We began with a nanobody of 125 residues, numbered here sequentially along the chain, set against an acyl carrier protein from Micromonospora. Acyl carrier proteins are small helical proteins that carry growing acyl chains between enzymes on a flexible, serine-linked arm.

Target sequence: MDFENTKSVVMDIAKGLDIDVTKITESGDRFDDLDVDSLTVMDLISRVEVAFGIELPDSALNSIESVSGLVDYVAEATA

Starting nanobody: QVQLVESGGGSVQAGGSLRLSCAASGRTDDILDVAWFRQAPGKERENVAVIRWSGDITYYAESVKGRFTISRDNAKNTVYLQMNSLKPEDTAVYYCAADPKSLAHYAGFDNYDYWGQGTQVTVSS

Folding the sequences together gives this model.
Amino acid sequence: MDFENTKSVVMDIAKGLDIDVTKITESGDRFDDLDVDSLTVMDLISRVEVAFGIELPDSALNSIESVSGLVDYVAEATA
Amino acid sequence: QVQLVESGGGSVQAGGSLRLSCAASGRTDDILDVAWFRQAPGKERENVAVIRWSGDITYYAESVKGRFTISRDNAKNTVYLQMNSLKPEDTAVYYCAADPKSLAHYAGFDNYDYWGQGTQVTVSS
Repeated sequence: MDFENTKSVVMDIAKGLDIDVTKITESGDRFDDLDVDSLTVMDLISRVEVAFGIELPDSALNSIESVSGLVDYVAEATA
Repeated sequence: QVQLVESGGGSVQAGGSLRLSCAASGRTDDILDVAWFRQAPGKERENVAVIRWSGDITYYAESVKGRFTISRDNAKNTVYLQMNSLKPEDTAVYYCAADPKSLAHYAGFDNYDYWGQGTQVTVSS
């Protein structure tokens, strides 16, 4: 799936988790900067995994620190 | 098609410890994550810890970090919640829940389709 379609799905899921998507900017999309706790980040990732029918390995989970990083990984994994 | 059974709840004095167990059966190959939730009277249910079924990644609520540890015994298909330094505010019914891998179990944006019946934890001051 291309980046823009993947991003759209991820942003919709984030809204469903009450993540304030208006704080997501090109320079400020790190989970640490979005005032989101680690359980909410994990919930987002898990919902994205289910929506796209994928399972991220531990190495990907440890390396993804931002919304764009998640979108990039998922877009590539679903290409 | 996944069954979850909690055990290990009970009453304890503040500062004490309990270990909860969540035994999974049925189609355990469909489990993505296992989580512990809790609900105190008059409060919303809250997630306290999550563990990947097929890995070592764990996450914790800020209110329990350093006190609670979630773990898994693969041989027993069982997830544990070790609760140390218990406080009266930890009093709640604790539930284990599982997040399925398959899209057929996906219902909107709610990840957790399988739930146990809950186990009561009571912490006296």

How this starting design sat on the target was itself unclear: the model gave it no placement that could be trusted, so we had no reliable contacts to list for it. Both the structures and the outcomes below were computed, not measured: each effect is a structure prediction model's judgement of the interface, and no experiment has confirmed any of them. Each mutant was compared with the parent, meaning the best-ranked design up to that point.

We first looked at a mutant with three changes, V50F in CDR2 and Y106M and F109W in CDR3. It ranked lower than the parent, which stayed as it was. All three changes swapped one hydrophobic or aromatic side chain for another. Neither design had a dependable pose, so the contacts could not explain the drop or divide it among the three.

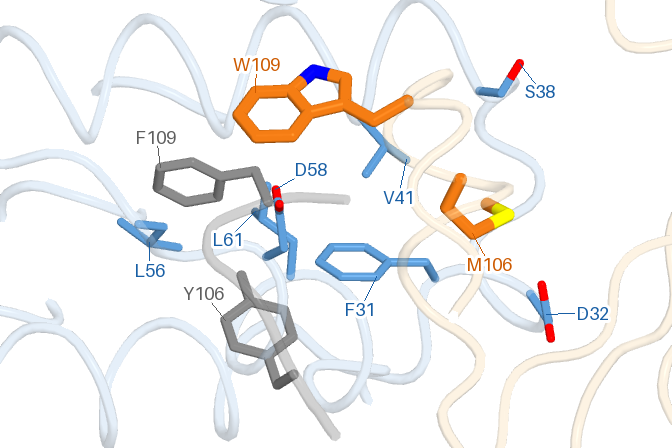
Y106M and F109W, with the old side chains in gray, the new ones in orange and target residues including F31, M42's neighbor V41, L56 and L61 in blue; the old binder is laid onto the new pose. In every panel, a dashed line is a polar contact in that particular model; the text counts only contacts that most of the models share.

The next mutant carried R52N and S54N, both in CDR2. Its modelled interface deteriorated, and the parent was kept. R52N gave up a positive charge, while S54N exchanged one small polar group for a larger one. Again there was no trustworthy placement before or after, so the reason stayed open.

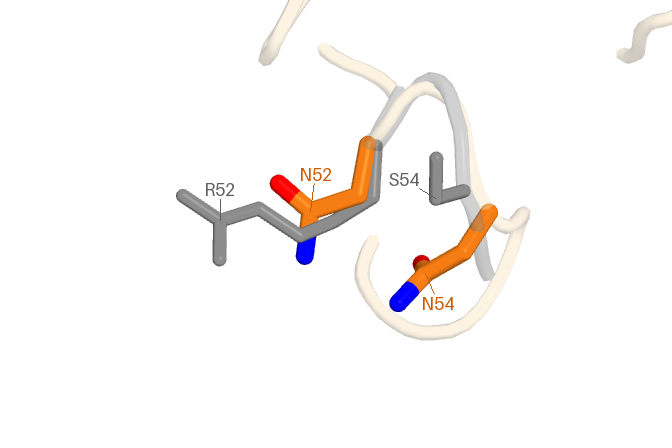
R52N and S54N, with the old binder laid onto the new pose and no target residue close enough to be drawn.

Then came a single change in CDR2, I57T. Predicted binding was improved by a large margin, and this mutant became the new parent. I57 had no reliable contacts to compare, but T57 hydrogen-bonded to the target's D58 through both its backbone and its side chain, and it also rested against L61. A likely reason is that threonine's hydroxyl can hydrogen-bond to an acid, which isoleucine's hydrocarbon side chain cannot do.

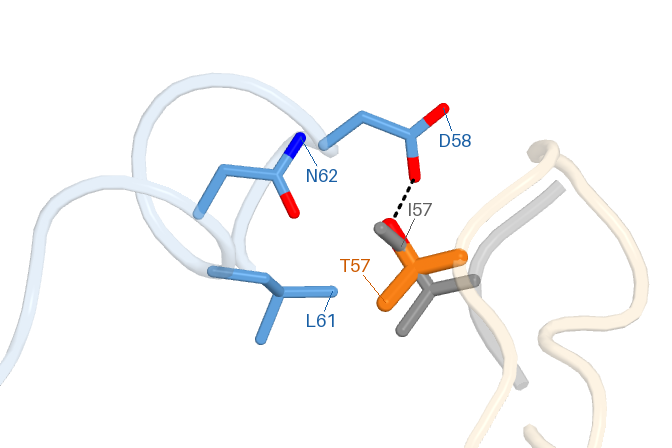
I57T, with the target's D58, L61 and N62 drawn.

On that parent, a mutant combined D56S and Y59R in CDR2 with D113A in CDR3. The modelled interface improved greatly, and all three changes were carried forward. D56 had placed a negative charge close to the target's D58; S56 kept the backbone hydrogen bond to D58 and added one from its side chain. Y59 had lain against S38 and M42, and R59 did the same while also hydrogen-bonding to the backbone of L61. Position 113 had no lasting contact with the target either way. Relief of the clash between like charges probably helped, but this mutant alone could not separate it from the arginine.

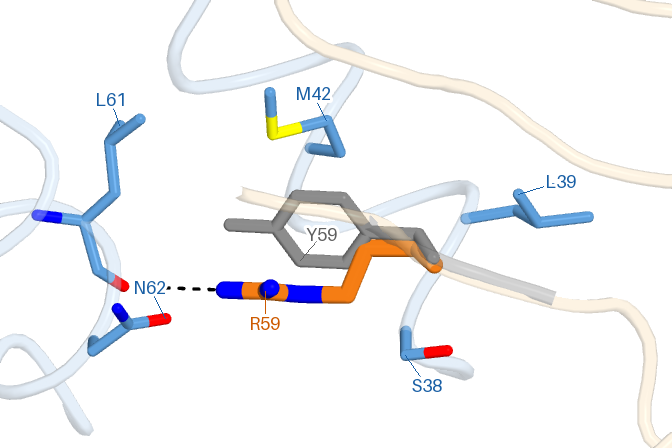
Y59R, with the target's S38, L39, M42, L61 and N62 drawn.

R52A tested one CDR2 position by itself. The mutant ranked far lower, so R52 stayed. In the parent, R52 lay against the target's M42 and L61, hydrogen-bonded to S46 and formed a salt bridge with E49. With A52, the model no longer offered a dependable pose. Alanine is short and uncharged, so it could not have replaced the salt bridge, which probably accounts for much of the loss.

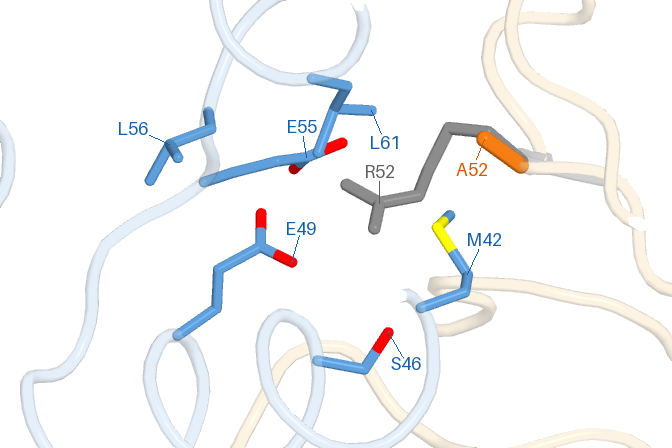
R52A, laid onto the earlier design's pose, with target residues including M42, S46, E49 and L61 drawn.

R59Y put the original tyrosine back while leaving the rest of the parent alone. Predicted binding was reduced sharply, and R59 was retained. Y59 still lay against the target's S38 and M42, but the hydrogen bond to the backbone of L61 was gone. The binder's N111, over in CDR3, also lost its contacts with R47. Because only one residue changed, the arginine itself could be credited here, and the lost bond to L61 is a plausible part of the reason.

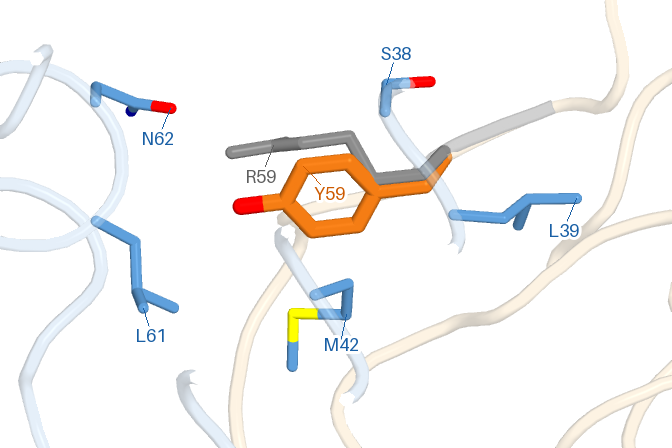
R59Y, with the target's S38, L39, M42, L61 and N62 drawn.

The following mutant held three glutamines: T57Q and R59Q in CDR2, and Y106Q in CDR3. It fell far below the parent, which was kept. Q57 lost both hydrogen bonds to the target's D58 and formed one to N62 instead. Q59 gained a hydrogen bond to S38 but lost the one to L61's backbone. S56 lost its backbone bond to D58 as well, while position 106 had no lasting contact before or after. The weakened hold on D58 fits the result, though the three changes could not be told apart.

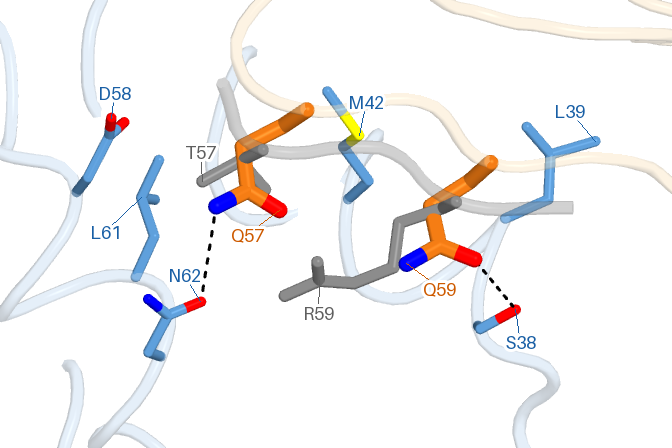
T57Q and R59Q, with the target's S38, L39, M42, D58, L61 and N62 drawn.

Next, D33Y in CDR1 was joined by R59T in CDR2 and A104V in CDR3. The modelled interface deteriorated badly, and the parent stood. Y33 traded a hydrogen bond to the target's S46 for one to E49, and it touched M42 and S46. T59 bonded to S38 but not to L61's backbone. Elsewhere R52 and S54 both reached E55, yet T57 lost its backbone bond to D58. New contacts evidently did not make up for the lost ones, and no single change could be blamed.

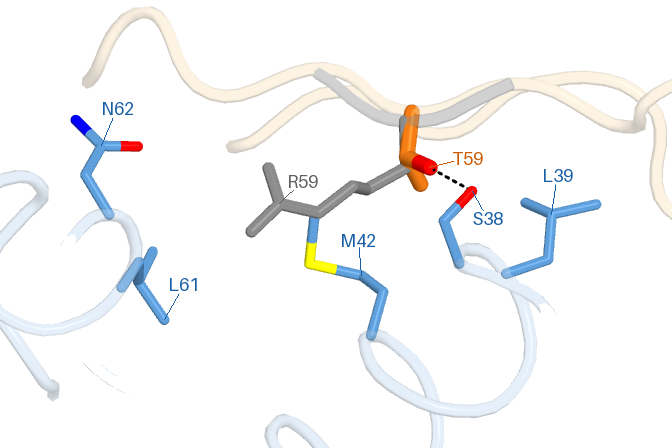
R59T, with the target's S38, L39, M42, L61 and N62 drawn.

L32S in CDR1 was then combined with S56D and R59Y in CDR2. This mutant ranked far lower and was not carried forward. In the parent, L32 lay against the target's S46 and E55, S56 bonded to D58, and R59 held L61's backbone; the mutant had no reliable pose. R59Y had already been costly alone, and D56 would again be expected to set like charges near each other, but the share due to each change was unknown.

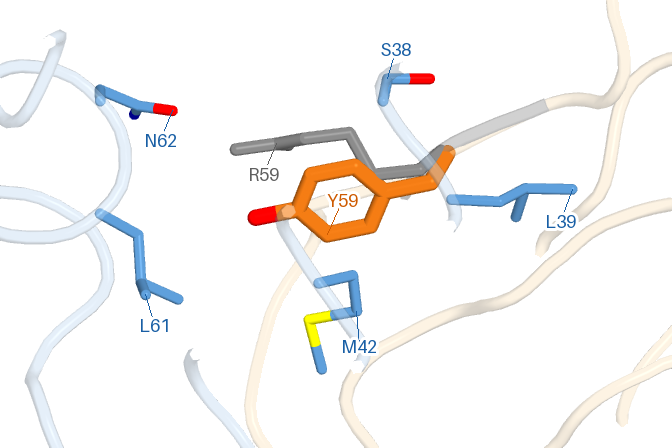
R59Y, with the target's S38, L39, M42, L61 and N62 drawn.

S56T was a gentle change in CDR2, adding one methyl group. Predicted binding was essentially unchanged, and the parent kept its serine. Both residues hydrogen-bonded to the target's D58 through backbone and side chain, which probably explains the tie: each carries a hydroxyl. In CDR3, F109 gained contacts with I13 and R47 while N111 lost its own with R47, with no clear net effect.

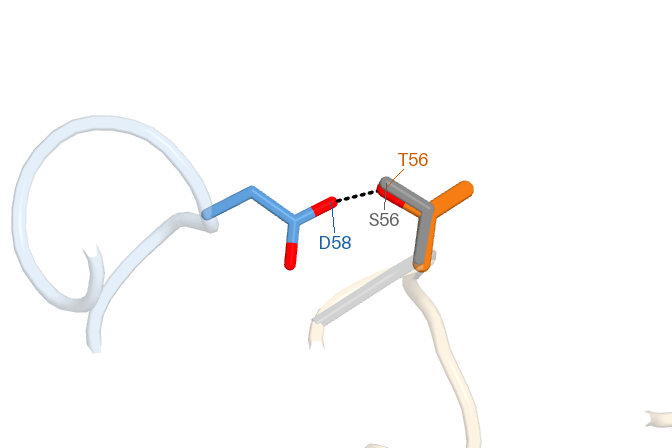
S56T, with the target's D58 drawn.

G55F and R59I, both in CDR2, came together in the next mutant. It ranked far below the parent, which remained in place. G55 had only grazed the target's D58, whereas F55 pressed against E55, P57 and D58. I59 kept hydrophobic contact with L39 and M42 but lost the bond to L61's backbone, and S56 and T57 each lost a hydrogen bond to D58. A bulky ring at position 55 may have disturbed its neighbors, although R59I could have contributed just as much.

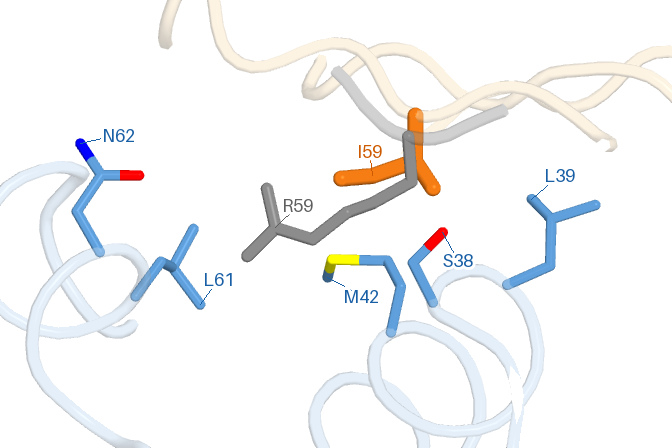
R59I, with the target's S38, L39, M42, L61 and N62 drawn.

R59K in CDR2 was paired with S102V in CDR3. The predicted interface was much poorer, so neither change was kept. Lysine preserves the positive charge of arginine, yet the model no longer gave a dependable pose. S102 had made only slight contact with the target's V50. Charge alone may not be enough at position 59, but S102V leaves that in doubt.

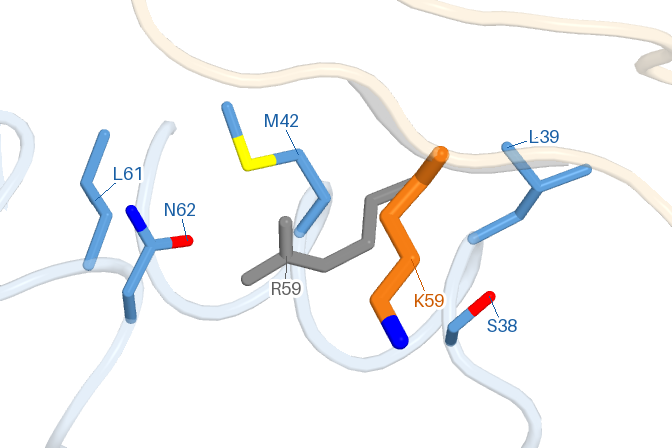
R59K, laid onto the earlier design's pose, with the target's S38, L39, M42, L61 and N62 drawn.

R59E reversed the charge at the same position, with nothing else altered. The mutant ranked lower, though not by the large margin seen with R59Y, and the parent was retained. E59 hydrogen-bonded to the target's S38 and lay against L39 and M42, but the bond to L61's backbone was missing, as it was with tyrosine. N111 also lost its contacts with R47. The missing bond again offers a likely reason; the contacts did not show why glutamate cost less than tyrosine.

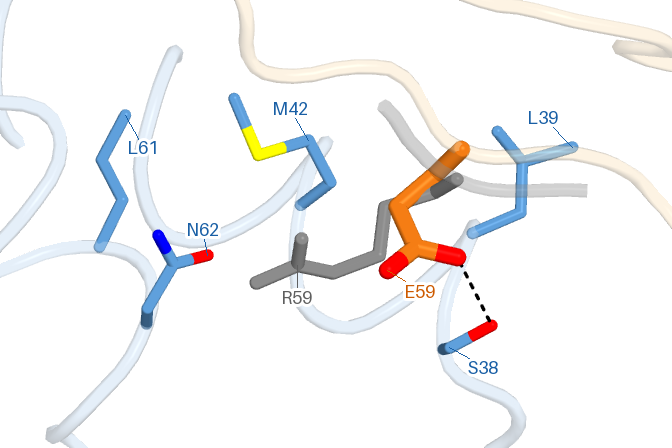
R59E, with the target's S38, L39, M42, L61 and N62 drawn.

L32T in CDR1 then appeared with N111D and Y112I in CDR3. Predicted binding was reduced strongly, and the parent was unchanged. T32 gave up the contacts with S46 and E55 and only brushed E49. D111 lost the hydrogen bond to the target's R47, even though their opposite charges might have been expected to attract. Threonine is smaller and more polar than leucine, which could explain the loss at position 32, but the effects of the three changes remained mixed.

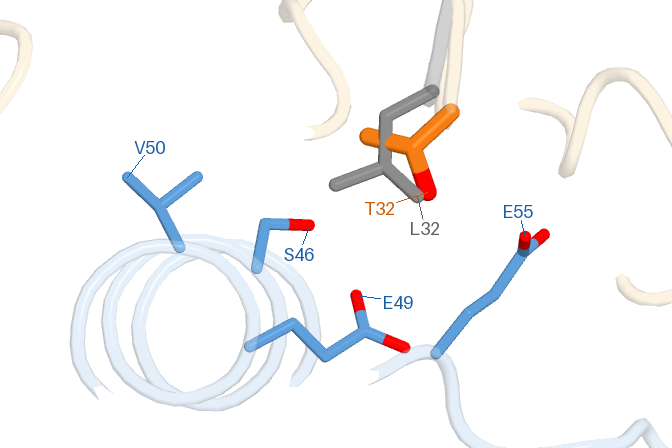
L32T, with the target's S46, E49, V50 and E55 drawn.

A further mutant joined G55L in CDR2 to P100G and Y112E in CDR3. It dropped far down the ranking, and the parent was kept. The whole pose moved: L55 now met the target's D35, while L32 lost E55, L103 lost V50 and N111 lost its bond to R47. Leucine is much larger than glycine and may not have fitted the old arrangement, but the other two changes might also have caused the shift.

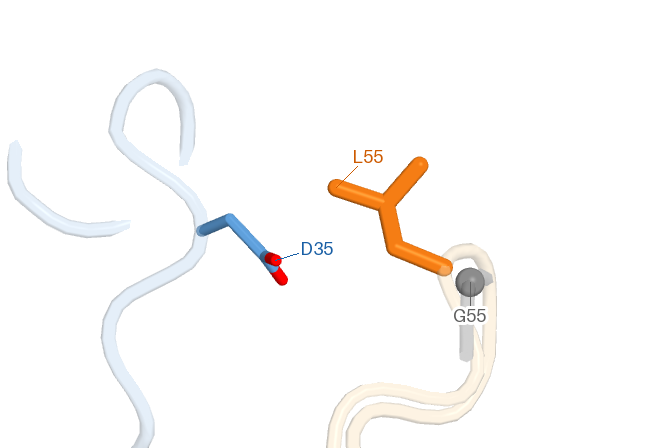
G55L, with the old binder laid onto the new pose and the target's D35 drawn.

D33Q in CDR1 was combined with S102D in CDR3. The modelled interface improved plainly, and both changes entered the new parent. Q33 kept the hydrogen bond to the target's S46 that D33 had made, and D102, like S102, touched V50 only lightly. The gains lay elsewhere: R59 bonded to N62, D99 bonded to S46, and N111 lay against D43. Neither changed residue made a new contact of its own, so the cause, and each change's share, stayed uncertain.

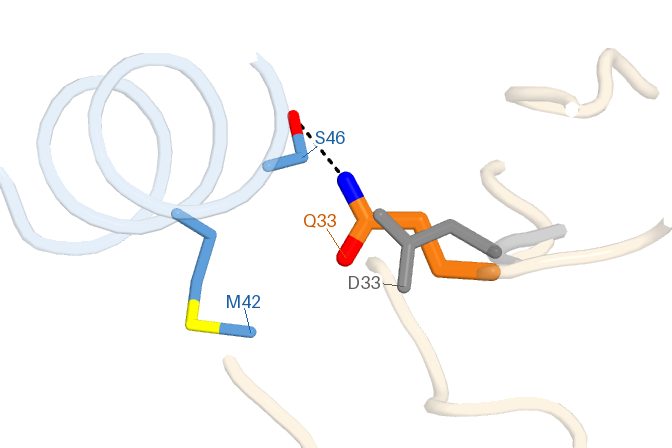
D33Q, with the target's M42 and S46 drawn.

On this parent, R52L in CDR2 was tried with P100K in CDR3. The mutant ranked far lower, and the parent held. R52 had been lying against the target's M42 and L61 while its charge paired with E49. Leucine could in principle have kept the greasy contacts but not the charge pairing, and no reliable pose remained. That agrees with R52A, although P100K may have added to the damage.

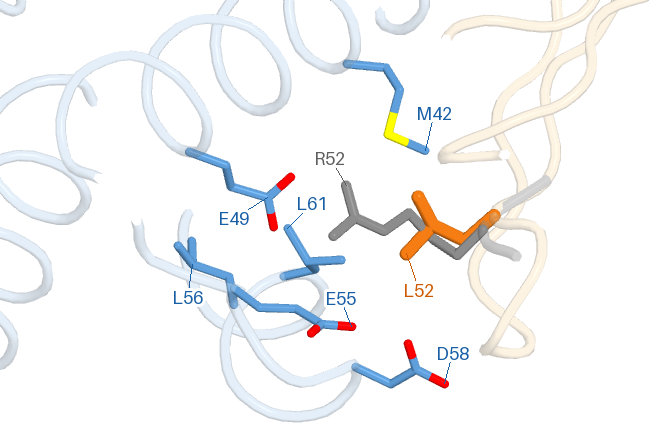
R52L, with target residues including M42, E49, D58 and L61 drawn.

L103I exchanged one branched hydrophobic residue in CDR3 for another. Predicted binding stayed about level, and the parent kept L103. Both side chains lay against the target's V50. Their similar size and greasiness probably explain why the model hardly distinguished them.

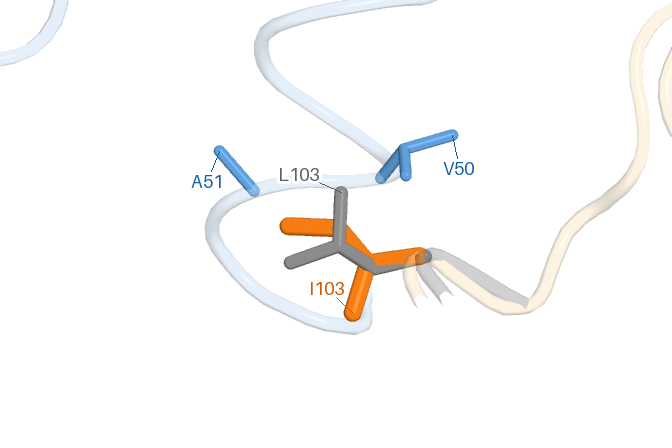
L103I, with the target's V50 and A51 drawn.

G108D and N111H were both changes in CDR3. The modelled interface suffered a large loss, and the parent stayed in place. N111 had hydrogen-bonded to the target's S46 and to the backbone of D43, and had also touched R47; G108 had merely skimmed R47. No dependable pose survived. The larger, ringed histidine may have fitted poorly where asparagine had sat, but the aspartate at 108 could not be ruled out.

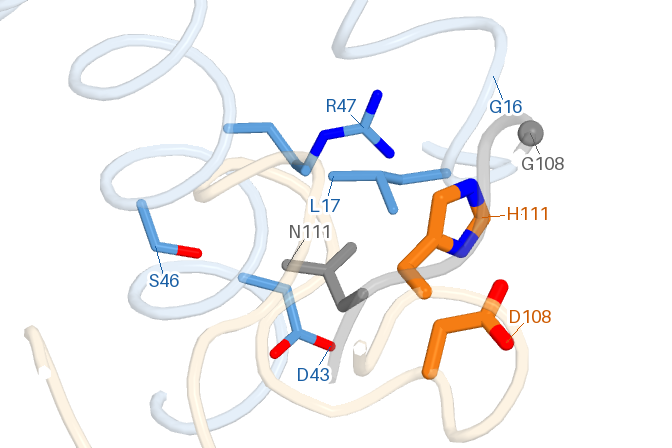
G108D and N111H, laid onto the earlier design's pose, with the target's L17, D43, S46 and R47 among the residues drawn.

The best design overall was therefore the parent carrying I57T, D56S, Y59R, D113A, D33Q and S102D, which ranked far above the start and had a confidently predicted interface.

Final nanobody: QVQLVESGGGSVQAGGSLRLSCAASGRTDDILQVAWFRQAPGKERENVAVIRWSGSTTRYAESVKGRFTISRDNAKNTVYLQMNSLKPEDTAVYYCAADPKDLAHYAGFDNYAYWGQGTQVTVSS

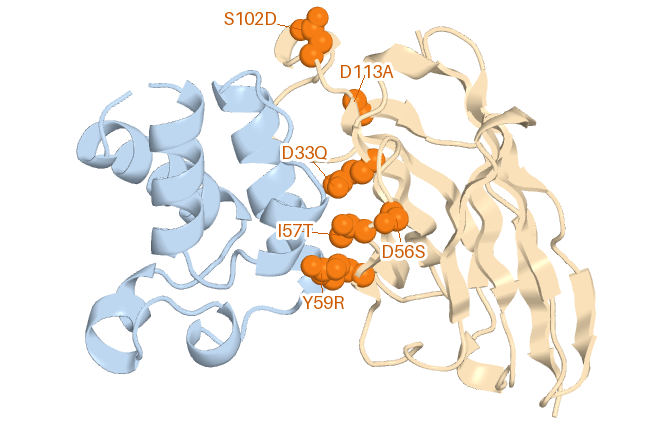
The whole final complex, with the target in pale blue, the binder in pale orange and the side chains that differ from the start as orange spheres.

This target offered a mixed surface: greasy residues such as L39, M42 and L61 beside acids such as E49, E55 and D58. The predictions favored a CDR2 that answered both. Position 52 wanted arginine, long enough to lie along M42 and L61 and charged to pair with E49. Position 59 also favored arginine, and every replacement ranked lower, with tyrosine and glutamate doing so on their own. Position 57 favored threonine over isoleucine, and position 56 accepted serine or threonine, all suited to hydrogen bonds with D58. An aspartate at 56 is best avoided there, though its cost was never isolated.

Around this core, the predictions favored a hydrophobic residue at 103, where leucine and isoleucine served equally, and suggested keeping leucine at 32 and asparagine at 111. Bulk at 55 looked risky. These last three points came only from combined changes, as did the benefit of glutamine at 33, so they deserve less confidence than the lessons from single changes.